A binder at this site had to handle mixed chemistry: a helix bearing histidines and glutamates lay beside a strand with greasy side chains and backbone groups available for hydrogen bonding. The target was a thioredoxin domain-containing protein from Clostridium sp., possibly a single domain of it, and the binder was a nanobody. All structures and outcomes here were computed, with each model judged at its interface, and none was measured.

Target: MNKIVLITTKGCQGCHIMHCNIEQALENTKKKIEYVVKDIKYLTKDEKSKLNVSDFPTTLLYKDDKLTRQEVGTRPYIVIVRWFDIDFK

Starting nanobody: QVQLQESGGGLVQAGGSLRLSCAASGNVDSILIAGWYRQAPGKERELVAGITYAGRTKYADSVKGRFTISRDNAKNTVYLQMNSLKPEDTAVYYCAVSETYLSGREQSYDYWGQGTQVTVSS

Numbering runs sequentially along each chain, without an antibody scheme.

## Variant 1: Y53I

Once Y53I was introduced, the predicted interaction weakened. In CDR2, Tyr53 had packed against target His16 and His19, hydrogen bonded to His16 and made a backbone hydrogen bond to Glu23. Isoleucine, with neither ring nor hydroxyl, kept only the His19 packing.

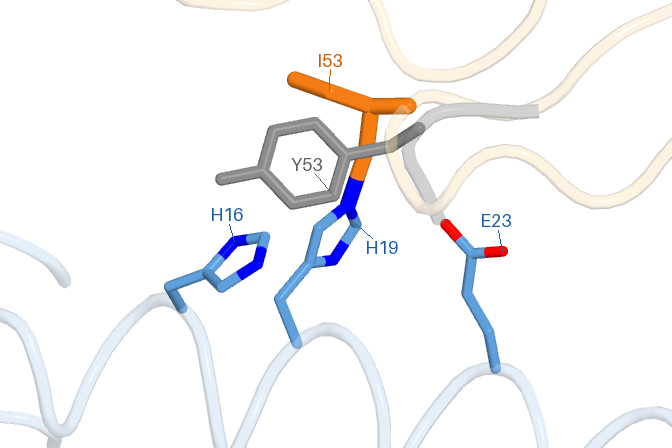
Y53I near target His16, His19 and Glu23, with the old side chain gray, the new one orange and the target blue. The close-ups each come from a single predicted structure, whose polar contacts are dashed; the text counts only contacts that most of the models share.

## Variant 2: D29E, L32K

With D29E and L32K in CDR1, predicted affinity fell sharply. Glu29 lost Asp29's salt bridge to target Lys41. Leu32 had covered target Tyr35, Val36 and Val37, whereas Lys32 reached only Val37. A charge plausibly suited this greasy patch poorly, though neither swap was tested alone.

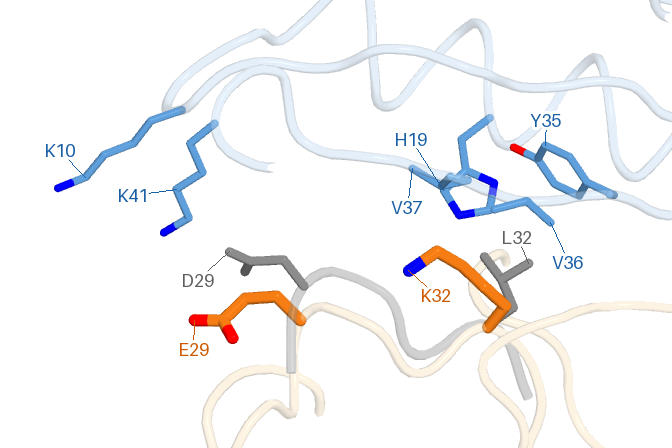
D29E and L32K near target Tyr35, Val36, Val37 and Lys41.

## Variant 3: Y101L, G104D

The CDR3 pair Y101L and G104D was predicted to underperform the working design badly. Tyr101 had rested on target Leu26 and Tyr35, pairing backbones with the latter, while Gly104 grazed target Lys31 and Lys32. The variant could not be placed reliably, leaving the cause open.

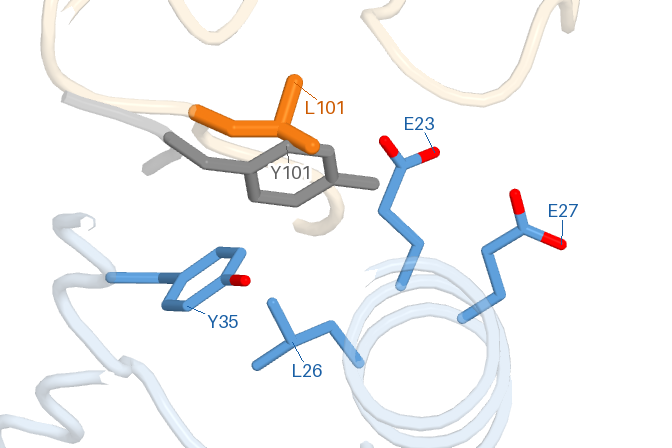
Y101L overlaid on the earlier pose, near target Leu26 and Tyr35.

## Variant 4: E99Y, Y101W

E99Y with Y101W gave a binder modelled as much looser. Glu99 had only brushed target Tyr35 and Val36. Both swaps added bulk to CDR3 and might have crowded the strand, but no trustworthy pose emerged to confirm this.

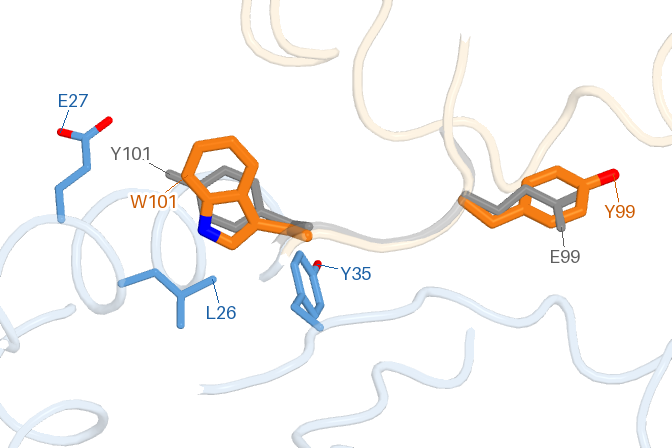
E99Y and Y101W overlaid on the earlier pose, near target Leu26, Glu27 and Tyr35.

## Variant 5: R56L

After R56L, the computed interaction persisted about unaltered. Leucine packed against target Glu27 as arginine had, suggesting that this CDR2 contact needed little from the positive charge. Binder Asn27 lost its hydrogen bond to target Tyr42, and the swap was not kept.

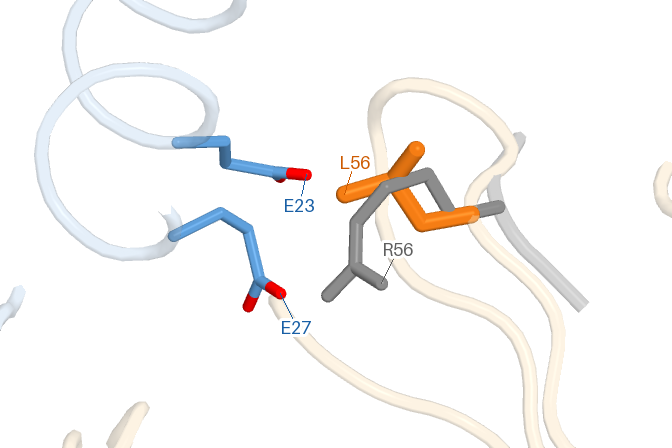
R56L beside target Glu23 and Glu27.

## Variant 6: R56S, L102Y, Y109F

When the binder carried R56S, L102Y and Y109F, its expected affinity dropped steeply. Arg56 had leaned on target Glu27 and Leu102 on target Glu34, while Tyr109 had no stable contact. With the binding arrangement now uncertain, no single swap could be blamed.

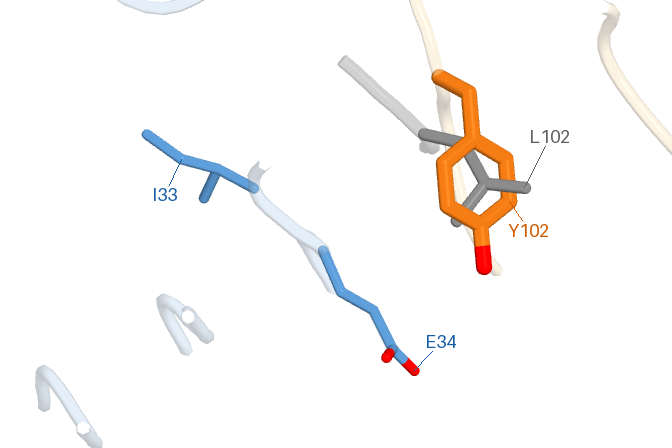
L102Y overlaid on the earlier pose, near target Ile33 and Glu34.

## Variant 7: T100M

T100M stood far below the working design in the prediction. Thr100 in CDR3 had fitted against target Glu34 and Val36. This swap alone left no dependable pose, suggesting too little room for a long side chain.

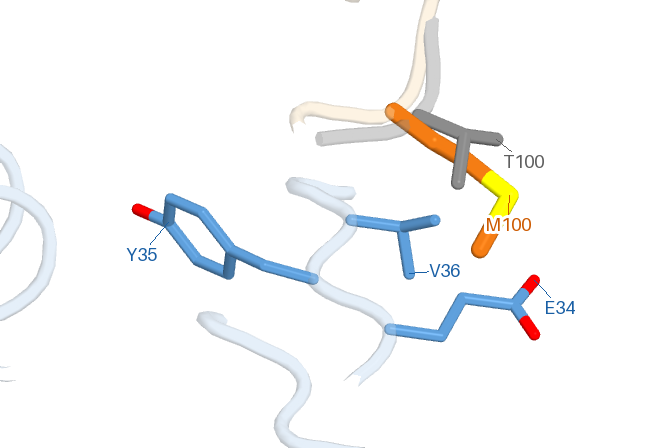
T100M overlaid on the earlier pose, near target Glu34, Tyr35 and Val36.

## Variant 8: S30Y, S103P

The variant with S30Y and S103P was predicted to bind far more loosely. Ser30 had skimmed target Val37. Ser103 had packed on target Leu26 and Ile33 and hydrogen bonded to the backbones of Lys31 and Ile33. Proline lacks an amide hydrogen and could have disrupted backbone pairing, but without a credible pose, Tyr30 remained equally suspect.

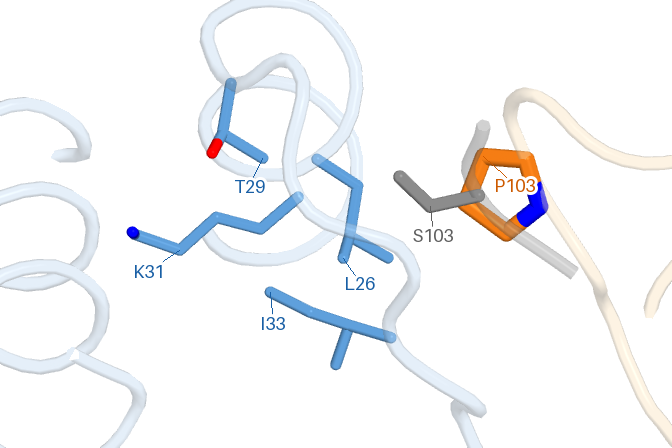
S103P near target Leu26, Lys31 and Ile33.

## Variant 9: N27W, A54Y, E99V

Once N27W, A54Y and E99V were introduced, modelled binding weakened. Trp27 still packed on target Tyr42 but lacked asparagine's hydrogen bond. Tyr54 retained alanine's contacts with target Cys20 and Glu23, and Val99 stayed marginal. Binder Ser30 and Ser103 gained hydrogen bonds to the target backbone, while Ser103 lost packing on target Ile33. These mixed changes offered no clear explanation.

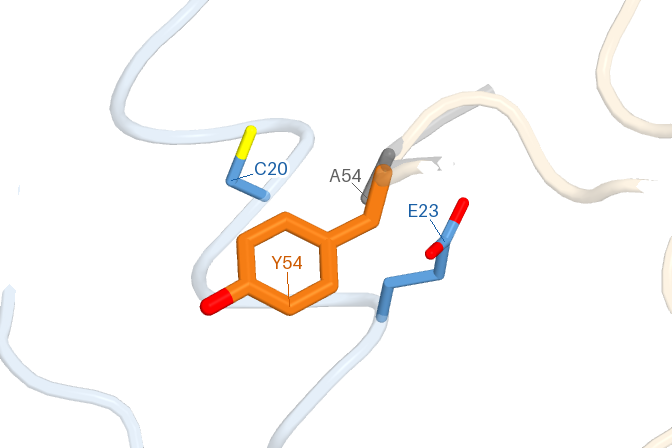
A54Y beside target Cys20 and Glu23.

## Variant 10: L102M, G104A

With L102M and G104A, predicted affinity fell. Methionine preserved the packing on target Glu34, and Ala104 only grazed target Lys30 and Lys31. Binder Ser103 lost its packing on target Ile33, hinting at a shifted CDR3, and the Asn27 hydrogen bond to target Tyr42 also disappeared.

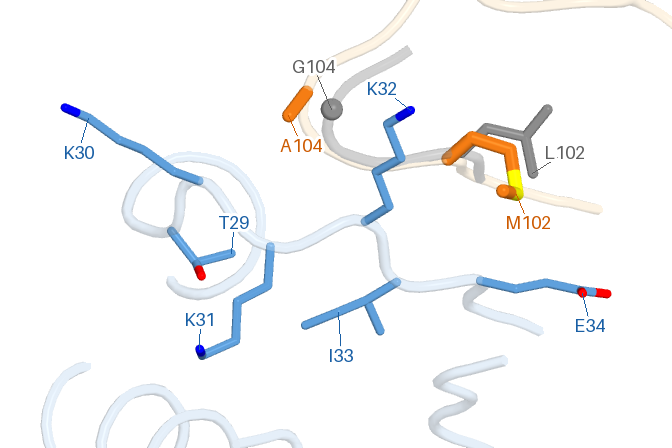
L102M and G104A near target Lys30, Lys31, Ile33 and Glu34.

## Variant 11: Y53N

Y53N was computed to underperform the working design. Like isoleucine, asparagine retained only the packing on target His19, and binder Thr100 also lost target Val36. Since greasy and polar replacements both fell short, tyrosine's reach across the two histidines probably mattered.

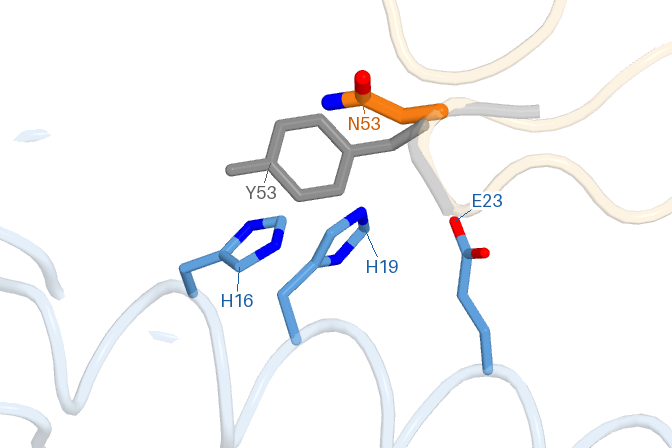
Y53N near target His16, His19 and Glu23.

## Variant 12: T52K, S103V

T52K with S103V left the binder much looser in the prediction, with no convincing pose. Thr52 in CDR2 had hydrogen bonded to target Glu23. Lysine might have been too long despite its complementary charge, or branched Val103 too bulky beside target Leu26 and Ile33.

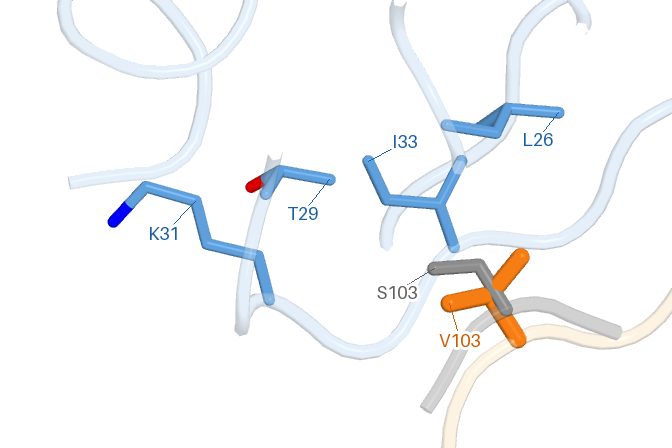
S103V near target Leu26, Lys31 and Ile33.

## Variant 13: N27F

After N27F, the predicted interaction was essentially unchanged. Phenylalanine packed on target Tyr42 without asparagine's hydrogen bond, and binder Ser103 lost its bond to the target Lys31 backbone. Neither bond appeared essential. The starting sequence remained the working design.

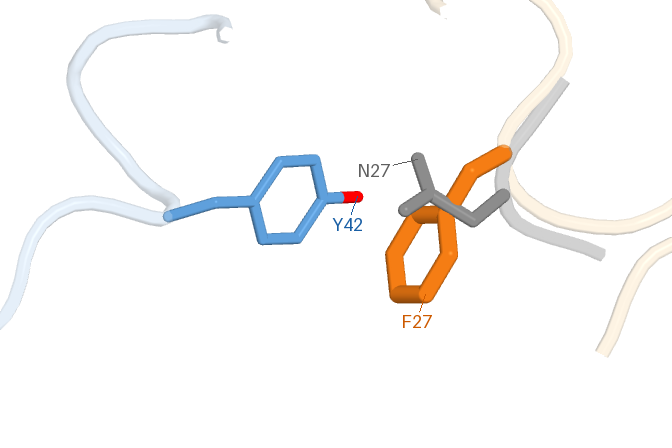
N27F beside target Tyr42.

## Variant 14: S103A

When the binder carried S103A, its predicted affinity rose. Alanine gave up the hydrogen bond to target Lys31 but kept the packing on Leu26 and Ile33 and the backbone pairing with Ile33. Binder Arg105 gained a salt bridge to target Glu34. A methyl group plausibly suited these greasy neighbours better than a hydroxyl. This became the working design.

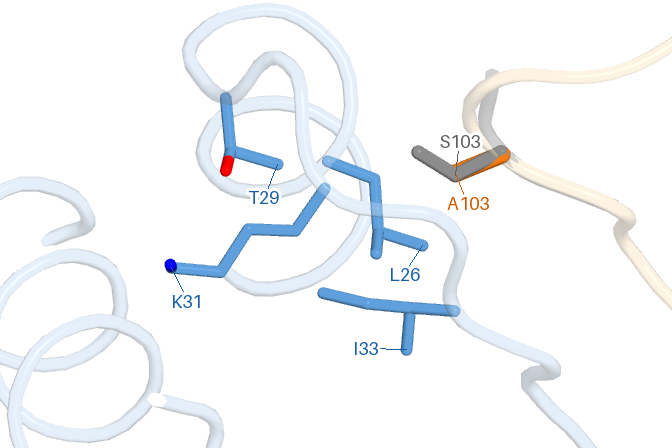
S103A near target Leu26, Lys31 and Ile33.

## Variant 15: T100S

T100S roughly matched the new working design in the prediction. Serine lost the packing on target Val36 and gained a hydrogen bond to Glu34, while binder Arg105 lost its salt bridge to that glutamate. Gains and losses apparently cancelled, and Thr100 stayed.

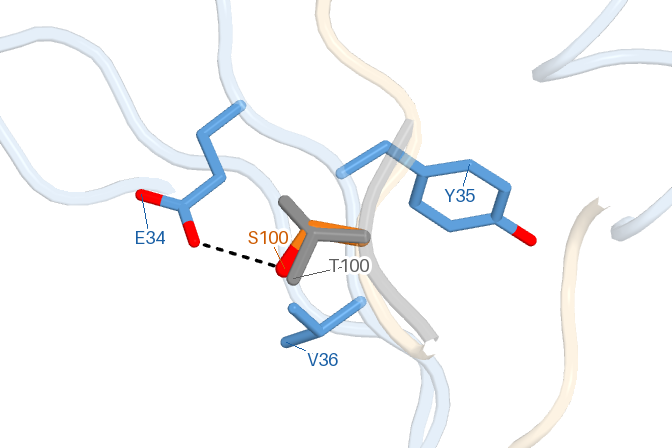
T100S near target Glu34, Tyr35 and Val36.

## Variant 16: D29F, E99R, S108T

The variant with D29F, E99R and S108T was modelled as tighter. Phe29 traded the salt bridge with target Lys41 for packing on Tyr42, which binder Asn27 no longer contacted. Binder Ser30 gained a hydrogen bond to the target Val37 backbone. Arg99 stayed peripheral and Thr108 made no lasting contact. Removing two acidic residues might have helped near an acidic surface, but no swap was isolated. All three were carried forward.

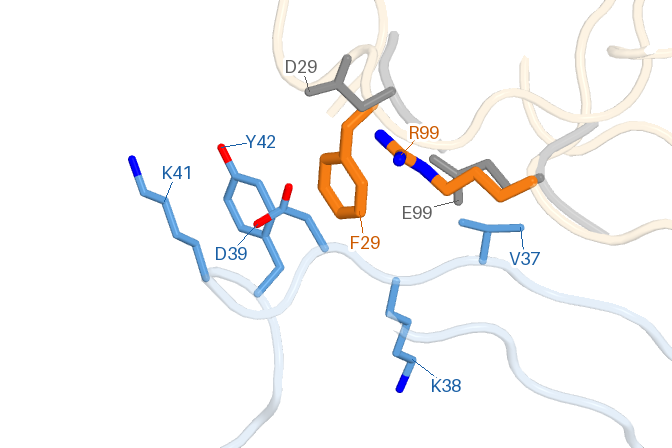
D29F and E99R with target Val37, Asp39, Lys41 and Tyr42.

## Variant 17: S30G, I33V

Once S30G and I33V were introduced, the predicted interaction strengthened. Gly30 surrendered serine's hydrogen bond and most of its contact with target Val37, and binder Phe29 moved from target Tyr42 onto Val37. Binder residue 33 had no stable target contact before or after. Glycine might have let CDR1 settle differently, though Val33 could have contributed indirectly. Both swaps were kept.

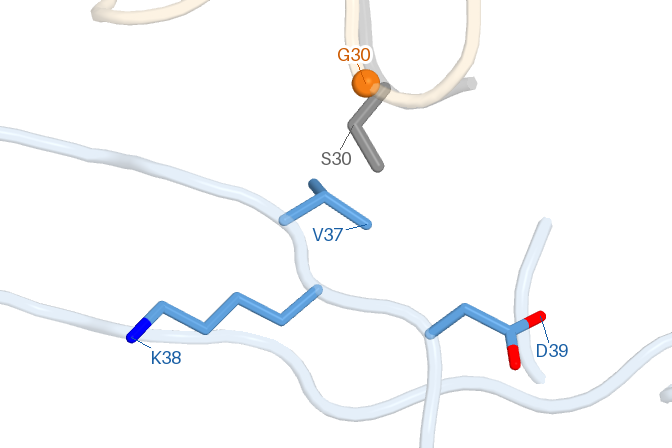
S30G near target Val37, Lys38 and Asp39.

## What the target asked of a binder

The best design combined D29F, S30G, I33V, E99R, S103A and S108T. It had a confidently modelled interface and was predicted to bind far better than the start.

Final nanobody: QVQLQESGGGLVQAGGSLRLSCAASGNVFGILVAGWYRQAPGKERELVAGITYAGRTKYADSVKGRFTISRDNAKNTVYLQMNSLKPEDTAVYYCAVSRTYLAGREQTYDYWGQGTQVTVSS

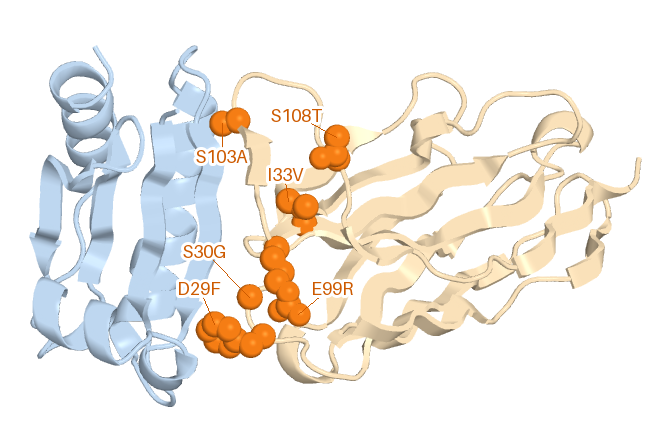
The final complex, with the target pale blue, the binder pale orange and side chains changed from the start as orange spheres.

Along the target strand, the predictions favored CDR3 backbone pairing, from binder Tyr101 to target Tyr35 and from binder Ala103 to target Ile33. They favored small side chains at binder positions 100 (threonine or serine) and 103 (alanine), with Leu102 and Arg105 meeting target Glu34. Hydrophobic CDR1 residues covered the rest: Leu32 lay on target His19 and Tyr35 through Val37, and Phe29 on Val37 through Asp39.

On the helix, the predictions favored binder Tyr53 across the histidines, with Thr52 and the backbone at 53 and 54 hydrogen bonding to target Glu23. Binder positions 27 and 56 tolerated hydrophobic replacements.

The clearest things to avoid were methionine at binder position 100 and replacing Tyr53 with a smaller residue. Lysine at 32 or 52, replacements of Tyr101, and proline or valine at 103 also belonged to variants with much weaker predicted binding, though always alongside other swaps.